Researcher: The target is the transcriptional regulator CtsR from Streptococcus sp. DD12: MKNTSDSIEAYIKQLIAQTGFAEIQRSRLADDFSVVPSQINYVLKTRFNANQGYLVESKRGGGGYIRIVRVEYSDQHQLVQEVLESIGQQISQTVFMDIIQLLYERQVLTQREGTILLAATTDDILGENAASLRANMLREILQRIDRKG

The starting design is a 66-residue minibinder: QPENEAIRKFLIKVFRQELKKNGYDDVSEKELREVWSEAVEYSEKHPDESVLTAALRMFKERRAAQ

A model of the two together, with the target as the first chain:
């Protein structure tokens, strides 16, 4: 017998299967299933987290929507770990560009995030120690991104 | 350019994977390494193009000339 949390999960998964994402107001979801908002928060925390391959975003200013998308977390995590294991003490500007392009293509980074990182890490900006700074910066960034889960 | 061996080996692995996705399944290690080495030299002179992008282009050009 399914409980109410199982029903909420199934509904959200059905929306994701139909359109690639679910976007709905938390209050409407609570009303539809006759539950308090804290139960919706519980379902999102326990059934739709990064370890299970989901990203939950709050859209503010426009109506209080939550957006739930499926991400291929295991593939992204594996890629990030391989890059981290491969980063040495120095990365040239061109190799850094290759890594950022790969991370964007594999959806670890958005286009805006990649553009910002490339713009901030040129030889001209970072100076004589640029290769070592790029390596340290990339390692720290990827470790922080990958810690969410 | 002071780049560690491990990151270059990783990028060469990605290069082979991309070649496979483009229909090039039977690529010898010799051909792969020759194209990669050429792409590295090119990218050192053209810092606005990534090594991987140059390698993929050069590989396709090489095979088209066969």
């Amino acid at each position: 017998m399914k409980n109410t949390s199982d029903s909420i999960e199934a509904y959200i998964k059905q929306l994701i299967a139909q359109t690639g994402f679910a976007e709905i107001q938390r209050s409407r979801l609570a009303d539809d299933f006759s539950v308090v908002p804290s139960q919706i928060n519980y379902v999102l925390k326990t059934r739709f987290n990064a370890n299970q391959g989901y990203l939950v975003e709050s859209k503010r200013g426009g109506g209080g929507y939550i957006r739930i998308v499926r991400v291929e977390y295991s593939d992204q995590h594996q890629l990030v770990q391989e890059v981290l294991e491969s980063i040495g003490q120095q990365i040239s500007q061109t190799v850094f560009m290759d890594i950022i392009q790969l991370l964007y293509e594999r959806q670890v980074l958005t286009q805006r995030e990649g553009t910002i990182l490339l713009a901030a890490t040129t030889d001209d900006i970072l100076g004589e120690n640029a290769a070592s700074l790029r390596a340290n910066m990339l390692r720290e960034i990827l470790q922080r991104i990958d810690r969410k889960g | 350019q002071p780049e560690n061996e491990a990151i270059r080996k990783f990028l060469i692995k990605v290069f082979r994977q991309e070649l496979k996705k483009n229909g090039y399944d039977d690529v010898s290690e010799k051909e792969l390494r020759e194209v990669w080495s050429e792409a590295v030299e090119y990218s050192e002179k053209h810092p606005d193009e990534s090594v991987l992008t140059a390698a993929l282009r050069m590989f396709k050009e090489r095979r088209a000339a066969q």

How does it sit?

Modeller: Every structure and outcome here is a computed prediction, with no laboratory measurement behind it. The target residues involved are numbered 79 and above; lower numbers are the binder's. On helix 1, I7, F10 and V14 cover a largely hydrophobic target patch including V83, I99 and L102. K13 forms a salt bridge with E82, and E18 lies near E105. Around the start of helix 3, S50 and the backbone of V51 and L52 hydrogen-bond to target D98.

Researcher: Does the I7W/V14Y mutant lose affinity?

Modeller: Yes, predicted affinity is lost. I7 rests against S86 and I99, and V14 against L102, but the mutant cannot be placed reliably. Two large aromatics may overcrowd this face.

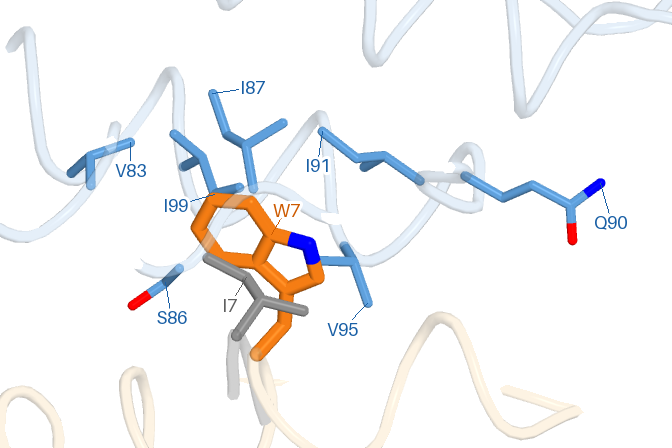
I7W near V83, S86 and I99, with the old side chain gray, the new one orange and target residues blue. Here and below, any dashes link polar atoms that lie close in one sampled model; some don't hold up in repeat predictions, and the text doesn't count them.

Researcher: Does A6K/K13L weaken binding?

Modeller: Yes, it is predicted to. A6 touches S86 and K13 pairs with E82, whereas the mutant has no dependable placement. Leucine cannot make that salt bridge, which may be the cost.

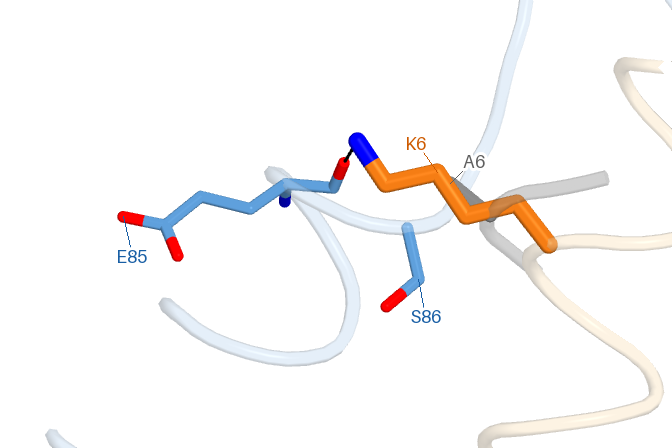
A6K beside target E85 and S86.

Researcher: True or false: N4V/I7S/F10L/K13H makes a weaker binder.

Modeller: True, it is modelled as weaker, with its position uncertain. N4 only grazes Q90, but I7, F10 and K13 supply hydrophobic packing and the E82 bridge. Changing them together probably removes too much.

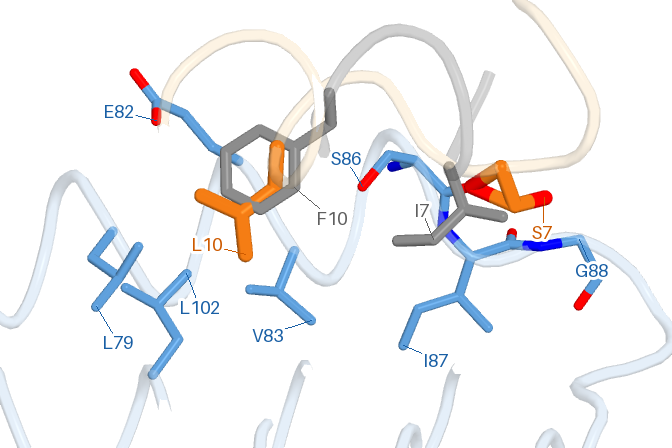
F10L and I7S near target L79, V83, S86 and L102.

Researcher: In which direction does P47D/L52Y push binding?

Modeller: Downward, in the prediction. P47 skims T94 and M97, and the L52 backbone bonds to D98. The mutant settles into no clear arrangement, so contacts cannot tell us why.

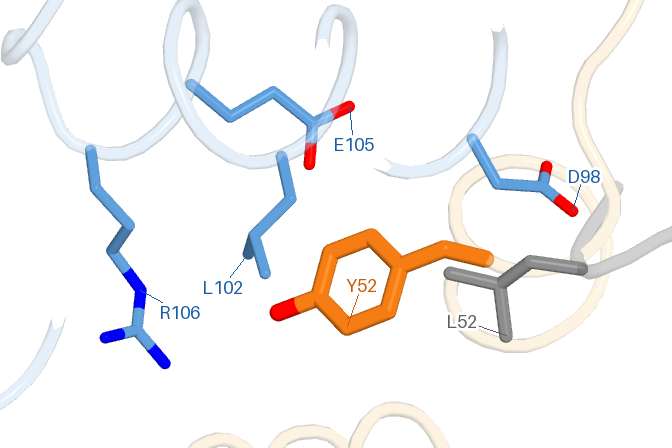
L52Y near target D98, L102 and E105.

Researcher: Does I7M/E18R make the binder stickier?

Modeller: Yes, it is predicted to be far stickier and becomes the reference, the design we now mutate and compare against. Flexible M7 keeps S86 and I99 while also reaching I87 and V95. R18 replaces a like-charge encounter with a salt bridge to E105. Binder P2 and E3 gain contacts around S92, though L11 leaves D98. Fuller packing and matched charge probably both contribute.

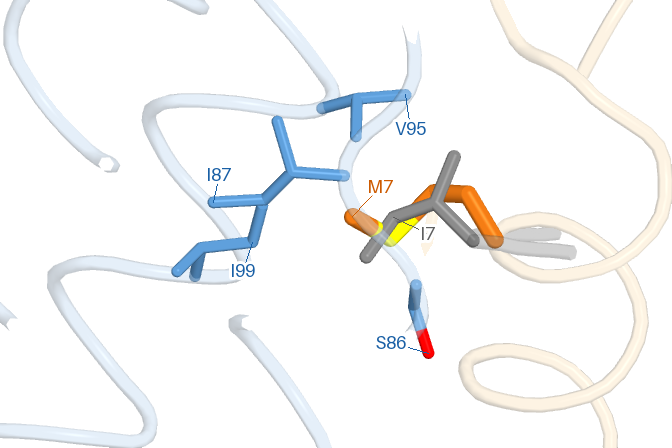
I7M among target S86, I87, V95 and I99.

Researcher: Is P2L/P47K likely to make it stickier?

Modeller: Yes, it is expected to be stickier, and both mutations join the reference. L2 keeps proline's contacts with Q90 and S92 and adds A131. K47 retains the backbone hydrogen bond with Q93 and gains a salt bridge to D123. Either addition could explain the improvement.

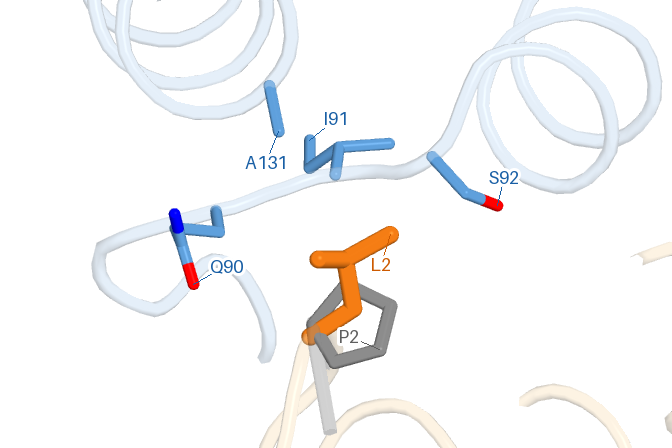
P2L beside target Q90, S92 and A131.

Researcher: Does F10H/L11Y lose affinity?

Modeller: Yes, predicted affinity falls sharply, and no trustworthy placement emerges. F10 contacts L79, E82, V83 and L102, while L11 meets V95. More polar side chains probably suit this greasy surface poorly.

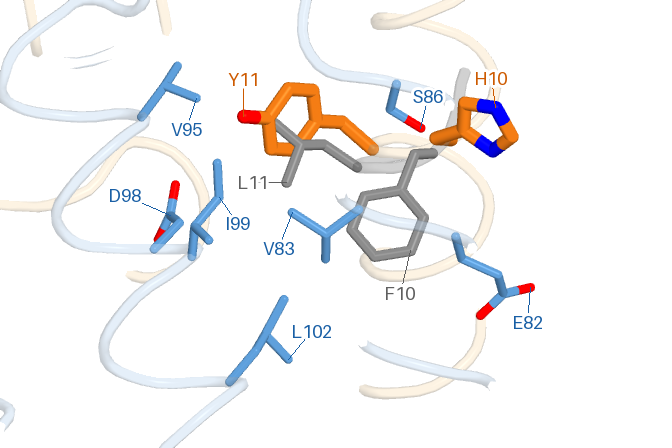
F10H/L11Y laid onto the earlier design's pose, near target V83, V95 and L102.

Researcher: Does K47E/E49D weaken binding?

Modeller: Yes, greatly, in the model. E47 loses lysine's links to Q93 and D123, and V51 comes away from T94. Position 49 remains peripheral. Putting a negative charge near acidic D123 is a plausible cause.

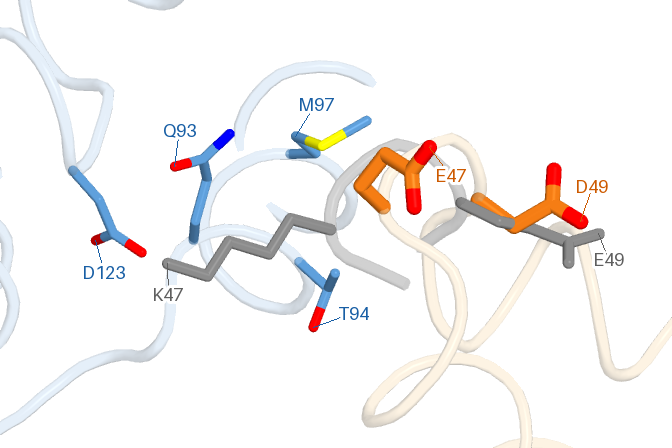
K47E/E49D near target Q93, T94 and D123.

Researcher: True or false: L2F/N4S makes a weaker binder.

Modeller: False; predicted binding barely shifts, and the reference stands. F2 keeps Q90 but loses S92 and A131. S4 turns a glancing contact into a hydrogen bond to the S86 backbone, and F10 gains I99. These changes may cancel out.

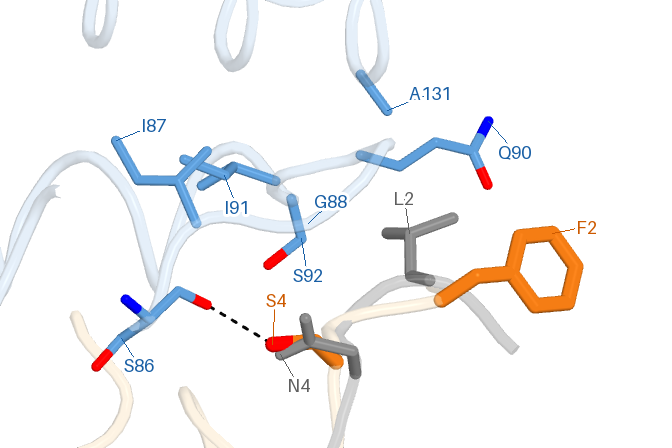
L2F/N4S near target S86, Q90, S92 and A131.

Researcher: Which way does L2R/N4T/M7F/D48N push binding?

Modeller: Steeply downward, as computed. F7 adds I91 to methionine's contacts, but R2 and T4 have no stable partners, and E3 loses S92 and V95. Position 48 still just brushes M97. Releasing the binder's N-terminus seems to outweigh the added packing.

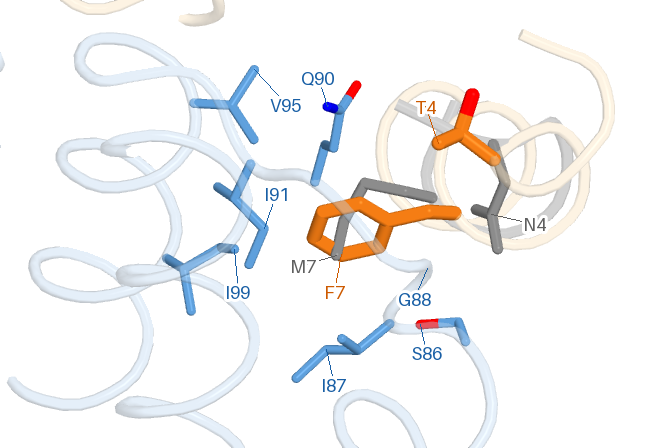
M7F and N4T near target S86, I91, V95 and I99.

Researcher: Does A6K/R18K make the binder stickier?

Modeller: No, it is predicted to be about equally sticky, so neither mutation is kept. K6 meets S86 as alanine does, and K18 preserves the E105 bridge, suggesting either positive residue serves. This also points toward K13L as the trouble in A6K/K13L, although the background differs.

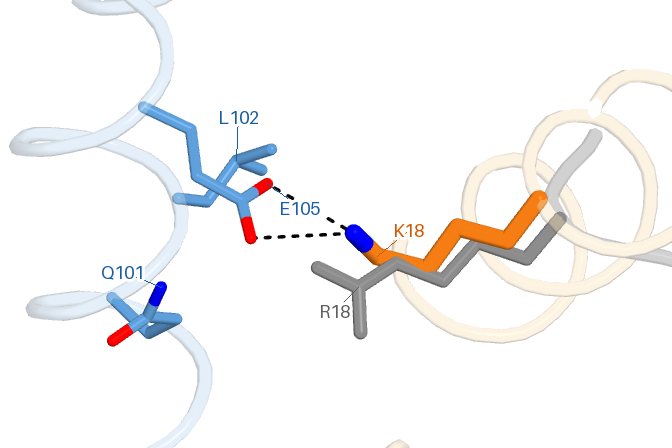
R18K beside target Q101, L102 and E105.

Researcher: Is D48F/V51R likely to make it stickier?

Modeller: No, it is expected to be far less sticky. F48, like aspartate, hardly reaches M97. R51 keeps the backbone bond to D98 and trades packing against T94 for hydrogen bonds to S92 and T94 and contact with V95. Despite gains at N4 and K47, L2 loses Q90 and S92, and E3 loses its bond to the S92 backbone. Arginine may be displacing the binder's N-terminus.

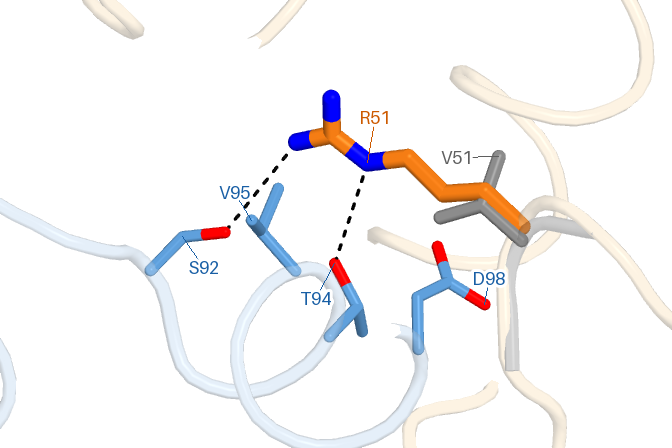
V51R near target S92, T94 and D98, with the old binder laid onto the new pose.

Researcher: Does R18F/K47R lose affinity?

Modeller: Yes, modelled affinity is lost. R47 keeps the Q93 bond and D123 bridge, though it packs less, while F18 gives up E105 and finds no replacement. That missing salt bridge is the likelier cause.

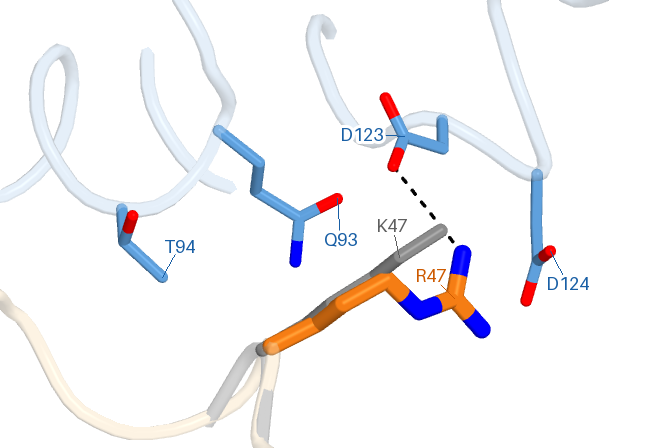
K47R near target Q93 and D123.

Researcher: Does M7F/L52M weaken binding?

Modeller: Yes, the predicted loss is large. M52 holds D98 as leucine does, F7 adds I91, and V51 gains V95. However, E3 loses its bond to the S92 backbone and S50 its packing against D98. Both mutants carrying F7 disturb E3, so the rigid ring may fit poorly despite touching more residues.

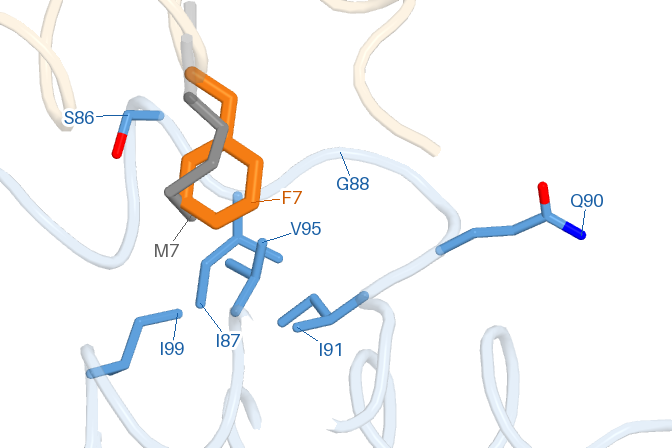
M7F among target I87, I91, V95 and I99.

Researcher: True or false: L2W/V14A/K47R/E49H makes a weaker binder.

Modeller: True, it is predicted to be much weaker. W2 loses S92, and R47 keeps the D123 bridge but drops Q93. A14 still touches L102, which L52 now also meets, and H49 stays marginal. Several small losses may add up, but the contacts do not clearly explain so large a fall.

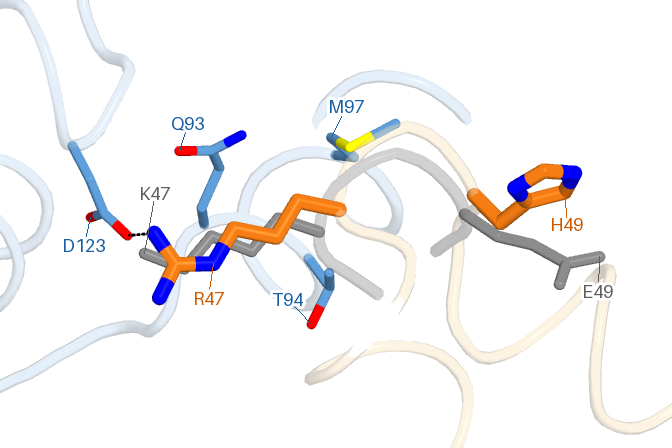
K47R and E49H near target Q93, T94, M97 and D123.

Researcher: In which direction does L2I/E3F/N4Y/D48Q push binding?

Modeller: Far downward, by prediction. Phenylalanine cannot reproduce glutamate's side-chain hydrogen bonding, and F3 leaves S92 and V95, merely grazing G88. I2 and Y4 make no lasting contact, K47 loses Q93, and position 48 stays peripheral. The N-terminal loop appears to have lost its anchor.

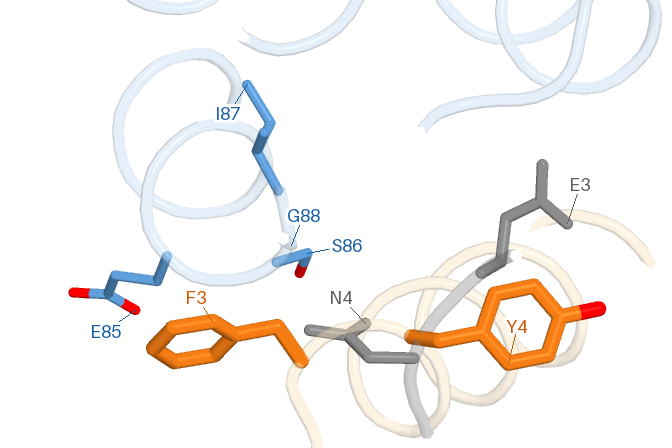
E3F and N4Y near target S86, I87 and G88, with the old binder laid onto the new pose.

Researcher: Does V51Y/L52H make the binder stickier?

Modeller: No, it is modelled as far less sticky. Both backbone bonds to D98 survive. Y51 adds packing with V95 and D98, while H52 adds L102 and another D98 hydrogen bond. Yet L2 loses Q90, F10 loses L102 and L11 loses V95, suggesting that bulk here levers helix 1 away.

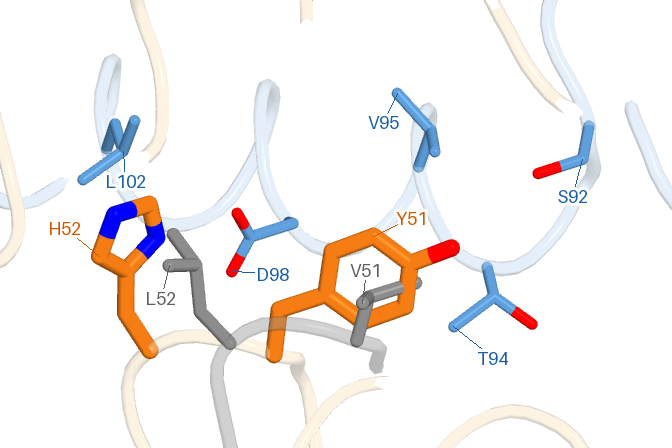
V51Y/L52H near target T94, V95, D98 and L102.

Researcher: Is N4S/F10L/L52V/L56I likely to make it stickier?

Modeller: Yes, it is expected to be stickier, and all four mutations are kept. S4 bonds to the S86 backbone, which asparagine only brushes. L10 retains E82 and V83 but gives up L79 and L102. V52 preserves the D98 contacts, and position 56 stays off the target. The new bond may help, but it also appears in L2F/N4S with no net gain, so contacts explain this only partly.

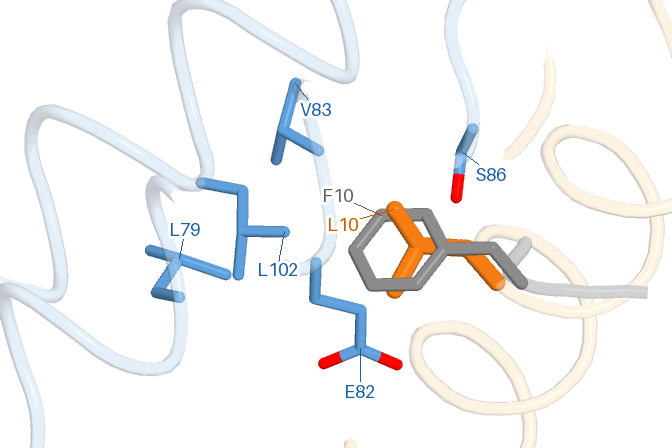
F10L near target L79, E82, V83 and L102.

Researcher: Which design is best overall?

Modeller: The one carrying P2L/N4S/I7M/F10L/E18R/P47K/L52V/L56I, which has a confidently modelled interface and is predicted to bind far better than the start: QLESEAMRKLLIKVFRQRLKKNGYDDVSEKELREVWSEAVEYSEKHKDESVVTAAIRMFKERRAAQ

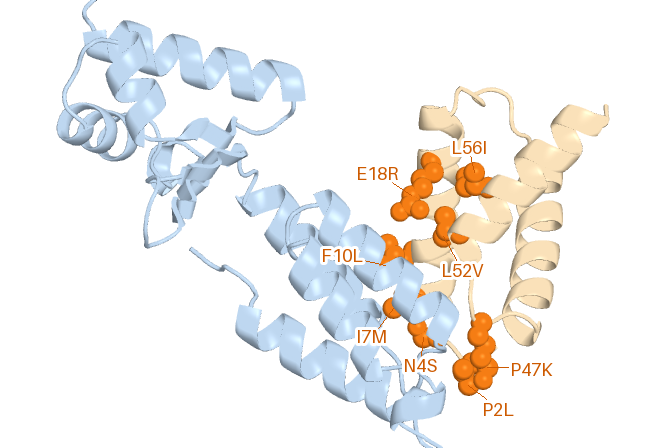
The final complex, with the target pale blue, the binder pale orange and side chains that differ from the start as orange spheres.

Researcher: What does this target want from a binder?

Modeller: The predictions favor moderately sized hydrophobic side chains at binder positions 7, 10, 11 and 14, with methionine at 7, over target V83, I87, V95, I99 and L102. Around that patch, they favor positive charges at 13, 18 and 47, facing E82, E105 and D123. The best design also anchors its N-terminus, with leucine at 2, glutamate at 3 bonding to S92, and serine at 4 bonding to S86. S50 and the backbone at 51 and 52 hold D98, with compact aliphatic side chains preferred at the latter two.

The predictions disfavor acids at 18 or 47, polar replacements in the hydrophobic patch, aromatics at 3 or 7, and bulk at 51. Because the mutations come in groups, these preferences are inferences. Repeatedly, mutants that gain contacts locally but loosen the N-terminal hold around S92 fare worse.